# Fitting a nanobody to a charged helical surface

How does a binder grip a surface where greasy side chains sit among charged ones? Covering leucine and valine is generally favorable, but covering an acid without offering it a partner carries a cost. That was the problem posed by a largely helical site on a thioredoxin-like fold domain-containing protein from unclassified Candidatus Bathyarchaeota. The structures and binding effects described here all came from computer prediction, not from experiments.

Target sequence: MIKIEYFHNPVCPYCPAAKRLLTKVIEGLNDIKLIDVNTYTEEGITRGTSLNLMAVPAIAINGVVKLTGWPFEAEDLLAYIDEAREK

Starting nanobody: QVQLQESGGGLVQAGGSLRLSCAASGTISSFNSMGWYRQAPGKERELVASILGNGIAVYADSVKGRFTISRDNAKNTVYLQMNSLKPEDTAVYYCAVSRRLFIRKPSDVDYWGQGTQVTVSS

Co-folded model of the target and the binder:
């Protein structure tokens, strides 16, 4: 099971686009646990701070931040998921 | 074992179109991606396009907007629609399948087809 944390907040203009791409990429994959992390919550700020998160949208895979800031490419997300499957 | 059979190559004038097909048979339930590579004389084999079972497609920059990859999961067949062909597209085109979601390099490919020649004349 690969844990993907998607970091966002209500004022982030690119976060809806990032979510749409992420959702499309993981569609049909049965080894993904997607966790929505809102940085405008106490839990979300704490989690983002623990990972030294500098911007939203952001993606962490198995606890490691892989992408920060838009745009994201489908190729990059796929490559990071492949990498996580190999470990 | 997986067997790949390409078809649809040939000679075409610049600006023309071709559609390649690749039918996969054998033990294919574990593959995540199918795609097309090409190799021109004197060059390394390069990725043209790749497609997942869920329809996500990835293209080389040189073919974006001109080529479309599609997949028929019921037939285990991948297609490459090639429009607005240029002489630079001349190459042997290889079908490829992989357990990986994204094929970056030839070593990511688990099985290759035999190849089909595409020749684009000016």
């Amino acid at each position: 099971m690969i844990k993907i944390e998607y970091f966002h907040n209500p004022v982030c203009p690119y976060c809806p686009a990032a979510k749409r791409l992420l959702t499309k990429v993981i569609e049909g994959l049965n080894d993904i646990k997607l966790i929505d992390v809102n940085t405008y919550t106490e839990e979300g700020i704490t989690r983002g701070t623990s990972l030294n998160l500098m911007a939203v949208p952001a993606i962490a895979i198995n606890g490691v931040v892989k992408l920060t800031g838009w745009p994201f490419e489908a190729e990059d997300l796929l490559a990071y998921i492949d990498e996580a499957r190999e470990k | 074992q997986v067997q790949l059979q390409e078809s649809g190559g040939g000679l075409v004038q610049a600006g023309g179109s071709l559609r390649l097909s690749c039918a996969a048979s054998g033990t294919i339930s574990s593959f995540n991606s199918m795609g097309w590579y090409r190799q021109a004389p004197g060059k390394e084999r390069e990725l043209v396009a790749s497609i997942l079972g869920n329809g996500i497609a990835v293209y080389a920059d040189s073919v974006k907007g001109r080529f479309t990859i599609s997949r028929d999961n019921a037939k285990n067949t991948v297609y490459l629609q090639m429009n607005s062909l240029k002489p630079e597209d001349t190459a042997v085109y290889y079908c490829a399948v992989s357990r990986r979601l994204f094929i970056r390099k030839p070593s990511d490919v688990d099985y290759w087809g035999q190849g089909t020649q595409v020749t684009v004349s000016s």

Numbering runs sequentially along each chain, rather than by an antibody scheme. At the start, the nanobody's CDR2 loop met target K24, V25, E27, E75 and L78, while CDR3 reached target L29 and the helix spanning E75 to E86. Every design was built from, and compared with, the best so far, called the reference.

## 1. R100H/L101F

With R100H/L101F in CDR3, the modelled interaction got much weaker. Binder R100 had formed salt bridges with target D82 and E86. Binder L101 had nestled among target L29, L78, I81, D82 and R85, its backbone hydrogen-bonded to D82. The variant had no reliable pose, so lost charge and added bulk were both possible causes.

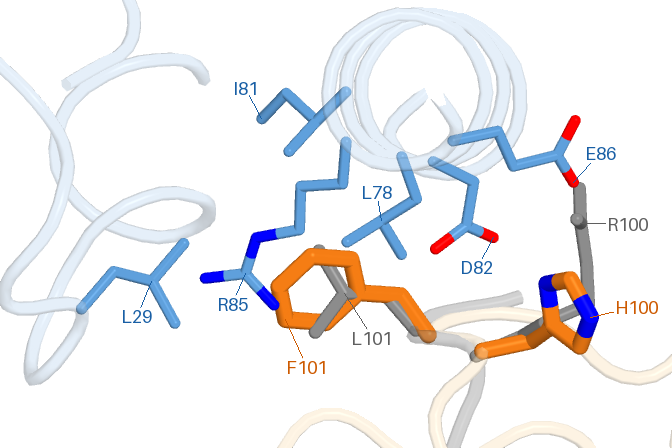
L101F and R100H near target L29, L78, D82 and E86, with old side chains gray, new ones orange and target residues blue. Only one of the repeated predictions is pictured each time, with dashes for its possible hydrogen bonds; the discussion ignores those that don't recur across predictions.

## 2. I56Y/L101V

The I56Y/L101V design scored far below the reference. In CDR2, I56 had rested on target K24 and V25. Tyrosine added bulk there, while valine shortened the reach of binder position 101. The model could not place this nanobody confidently.

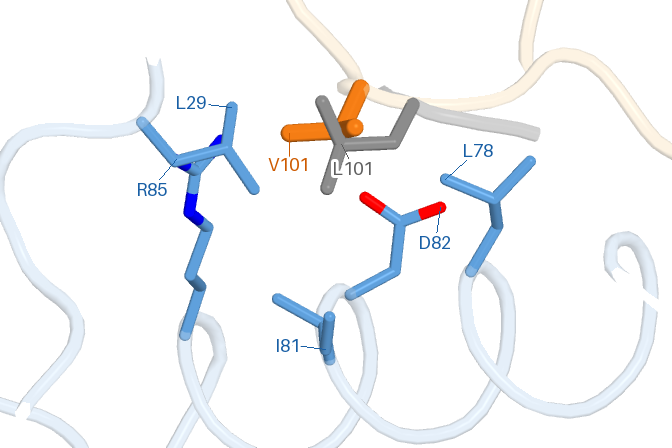
L101V laid onto the earlier design's pose, near target L29, L78 and I81.

## 3. V58N/L101H

V58N/L101H was much less likely to bind, by the model. Both substitutions made a hydrophobic side chain polar: V58 of CDR2 had lain against target E75, and L101 against a largely greasy patch. Losing that nonpolar packing may explain why no convincing pose emerged.

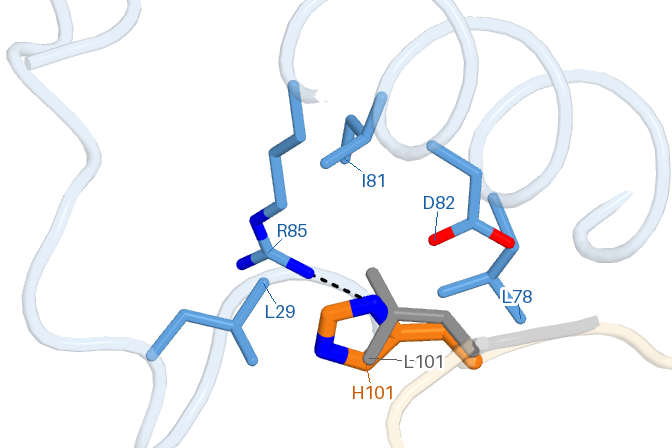
L101H beside target L29, L78, I81 and D82.

## 4. N32T/F102Y

N32T/F102Y scored about level with the reference and was not kept. In CDR3, Y102 preserved phenylalanine's packing on target E75 and L78 and its backbone hydrogen bond to D82, and also reached A79. In CDR1, T32 lost asparagine's faint contact with target R85, while binder F31 settled against target L29.

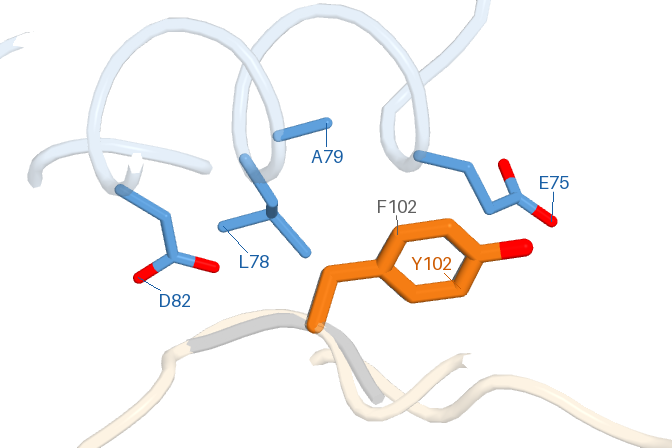
F102Y with target E75, L78, A79 and D82.

## 5. V58I/R100F

V58I/R100F made the modelled interaction stronger and became the reference. Binder I58 still lay against target E75, with an extra carbon to offer. F100 traded arginine's salt bridges for packing on target D82 and E86, and binder L101 lost touch with target R85. The contacts did not explain the gain, though the salt bridges appeared dispensable.

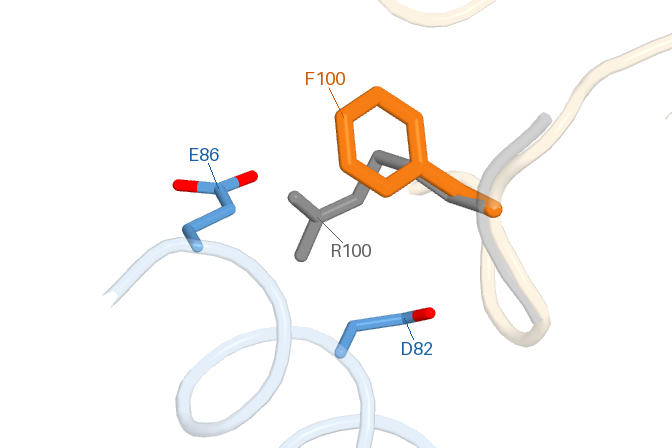
R100F alongside target D82 and E86.

## 6. L101I/F102Y

By the score, L101I/F102Y was far inferior. No dependable pose remained. Since tyrosine at 102 had been tolerated in design 4, suspicion fell on isoleucine. It matches leucine in size but branches nearer the backbone, which may fit poorly among target L29, L78 and I81.

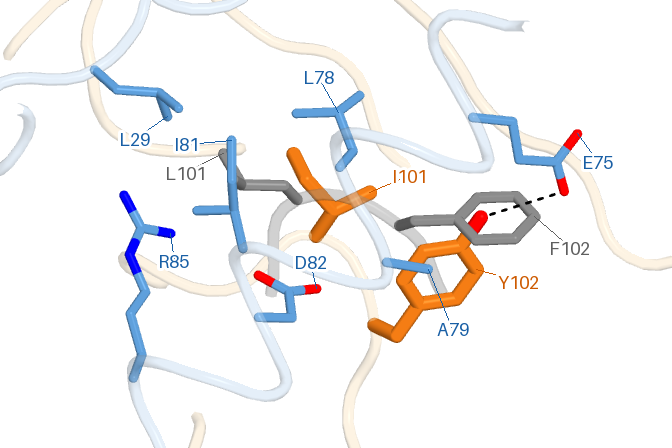
L101I and F102Y near target L29, E75, L78, I81 and D82.

## 7. N54F/I56V

The CDR2 pair N54F/I56V scored far below the reference. Binder N54 had hydrogen-bonded to the backbone of target K24, V25 and E27. Phenylalanine's ring cannot make those bonds, and merely leaned on E27 and G28. The shorter V56 kept target K24 but lost V25, and binder F102 slipped off target L78.

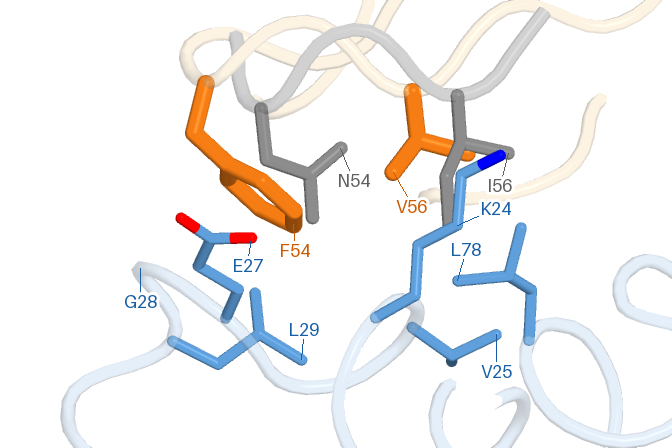
N54F and I56V with target K24, V25, E27 and G28.

## 8. L101Y/R104L

After L101Y/R104L, the model judged binding much less likely. R104 in CDR3 had only grazed target A79, whereas L101 was closely surrounded. The pose became uncertain, as with the earlier replacements of this leucine, suggesting that tyrosine was the larger problem.

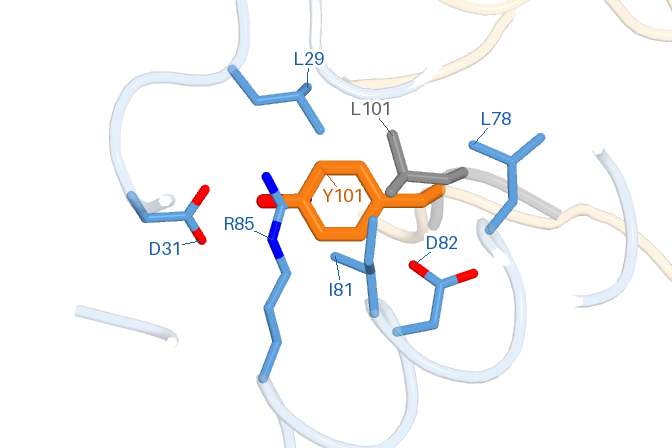
L101Y laid onto the earlier design's pose, near target L29, L78, I81 and R85.

## 9. L52T/F102R

L52T/F102R was superior by the score and took over as the reference. In CDR2, the smaller T52 still touched target L78. R102 retained packing on target E75 and L78 and the backbone bond to D82, and added A79. Arginine's long stem can pack while its charge suits acidic surroundings. Binder N32 also gained a hydrogen bond to target R85, and binder I56 reached L78, so the benefit may have been distributed.

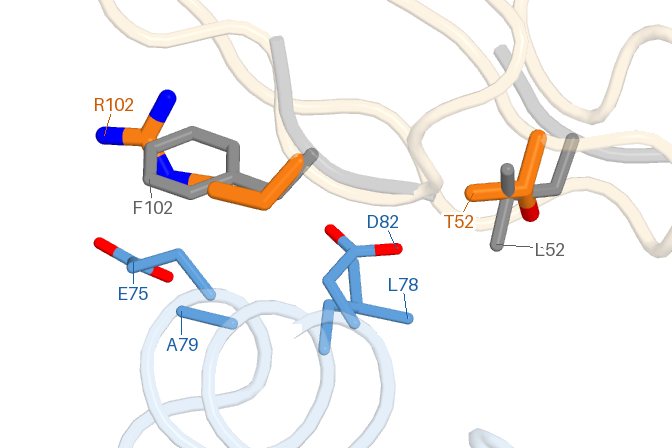
F102R and L52T with target E75, L78, A79 and D82.

## 10. I56L/R102N

I56L/R102N left the modelled interaction essentially unchanged, and the reference stayed. L56 covered target K24, V25 and L78, just as isoleucine had. N102 hydrogen-bonded to the backbone of target E75 and kept its hold on L78, A79 and D82. Elsewhere, binder I58 reached target L78 and binder R104 paired with E75, but L101 lost target L29. These changes may have cancelled out.

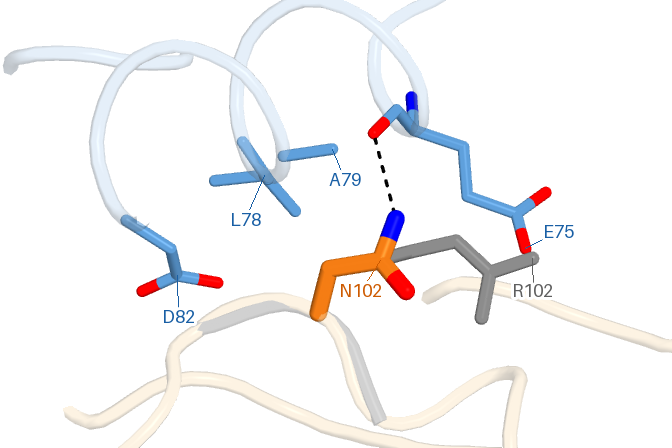
R102N next to target E75, L78, A79 and D82.

## 11. I58Y/F100R

With I58Y/F100R, the modelled interaction got weaker. Binder Y58 hardly met target E75, where isoleucine had packed. The restored R100 lay against target D82 and formed a salt bridge with E86. That looked chemically reasonable, making the lost packing at 58 the likelier cause.

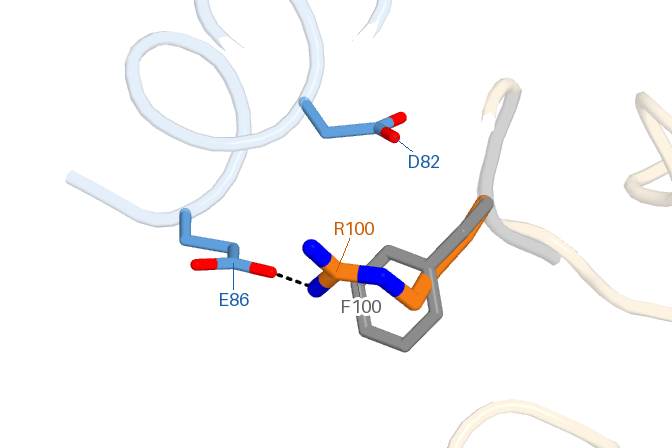
F100R beside target D82 and E86.

## 12. N54D/F100Y

N54D/F100Y was far inferior by the score. Y100 packed on target D82 and E86 as phenylalanine had. D54, however, gave up asparagine's bonds to the backbone of target K24, V25 and E27, and shifted to G28. Aspartate lacks the amide that donates hydrogen bonds to backbone carbonyls, a plausible reason for the drop.

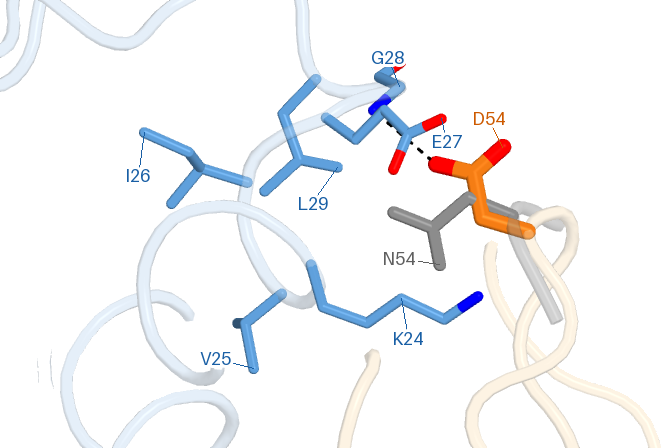
N54D near target K24, V25, E27 and G28.

## 13. N32S/F100R

N32S/F100R scored above the reference and replaced it. Binder S32 kept the hydrogen bond to target R85 with a shorter side chain. R100 packed on target D82 and paired with E86, while binder R102 and R104 both gained salt bridges to target E75. Better charge matching may have helped, although F100R had also appeared in the weaker design 11 and could not be credited alone.

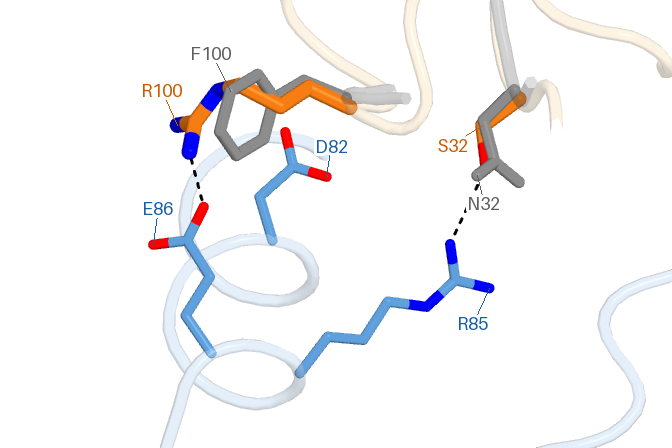
F100R and N32S with target D82, R85 and E86.

## 14. I58H/R104K

By the model, I58H/R104K was less likely to bind. H58 kept its packing on target E75 and even added a hydrogen bond. But K104, though still positive, made no consistent target contact. The new bond may not have repaid the loss of arginine's salt bridge to E75.

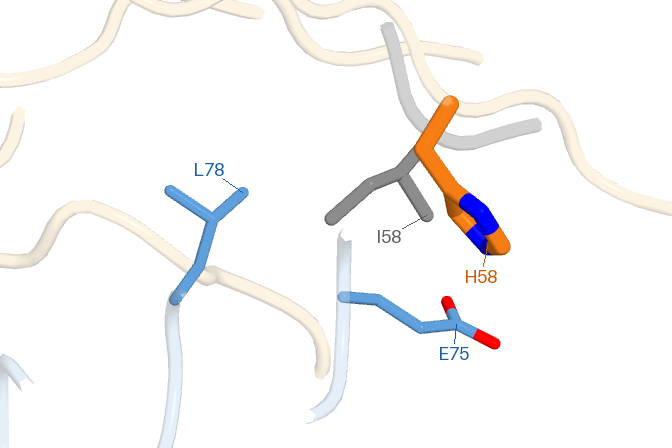
I58H near target E75 and L78.

## 15. I58D/R104G

The modelled interaction weakened sharply with I58D/R104G. Aspartate put a negative charge where isoleucine had met target E75, and glycine removed a positive partner of that same acid. Repulsion could explain the result, but there was no trustworthy pose to inspect.

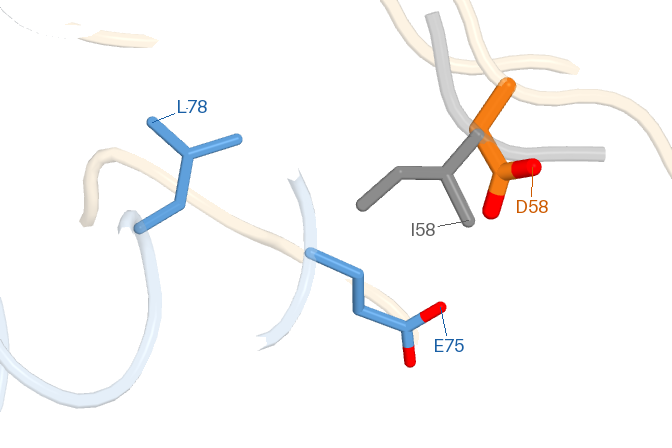
I58D with target E75 and L78.

## 16. S32Q/N54D

S32Q/N54D scored below the reference. Q32 maintained the hydrogen bond to target R85. D54 lost asparagine's backbone network and only brushed target V25, E27, G28 and L29. As in design 12, the missing amide was the likelier culprit.

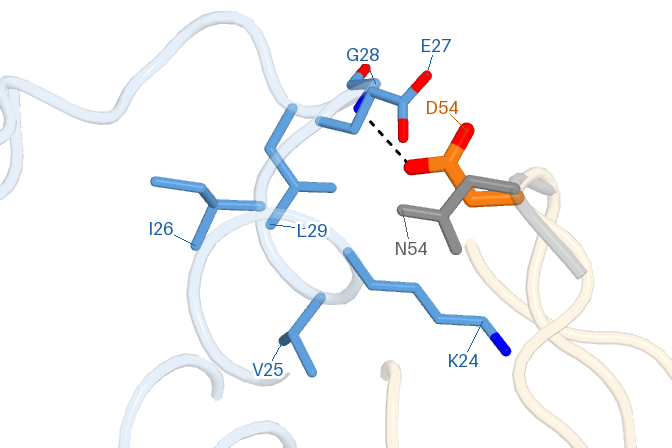
N54D beside target K24, V25, E27, G28 and L29.

## What the predictions favor

Design 13 was the best overall, with a confidently modelled interface and a score far above the start. It carried N32S/L52T/V58I/F102R, with position 100 back at its original arginine.

Final nanobody: QVQLQESGGGLVQAGGSLRLSCAASGTISSFSSMGWYRQAPGKERELVASITGNGIAIYADSVKGRFTISRDNAKNTVYLQMNSLKPEDTAVYYCAVSRRLRIRKPSDVDYWGQGTQVTVSS

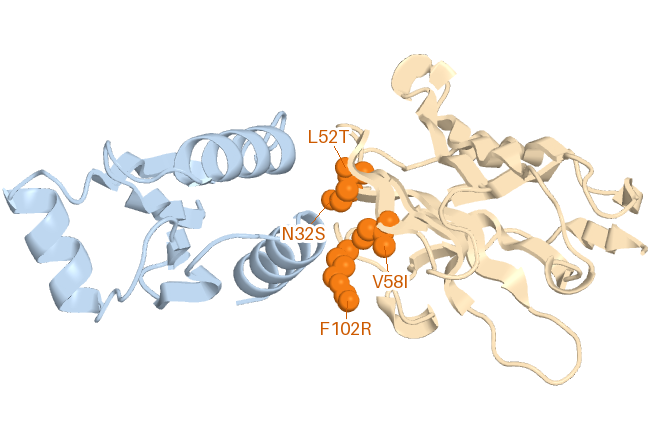
The final complex, with the target pale blue, the binder pale orange and side chains that differ from the start as orange spheres.

Substitutions always came in pairs, so individual preferences are inferences. The clearest are for leucine at binder position 101, against target L29, L78 and I81, and asparagine at 54, bonding to the target backbone at K24, V25 and E27. Around these, the predictions favor isoleucine or leucine at 56 and a compact hydrophobic residue at 58.

Target E75 and E86 suit the arginines at binder positions 100, 102 and 104, although 100 also accepted phenylalanine, and 102 accepted aromatic rings or asparagine while keeping its backbone bond to target D82. Serine at 32 can hydrogen-bond to target R85, and threonine at 52 suffices against target L78.

The predictions argue against any of the tested replacements for L101 or N54, against tyrosine or polar residues at 58, and against removing R104 once it pairs with target E75.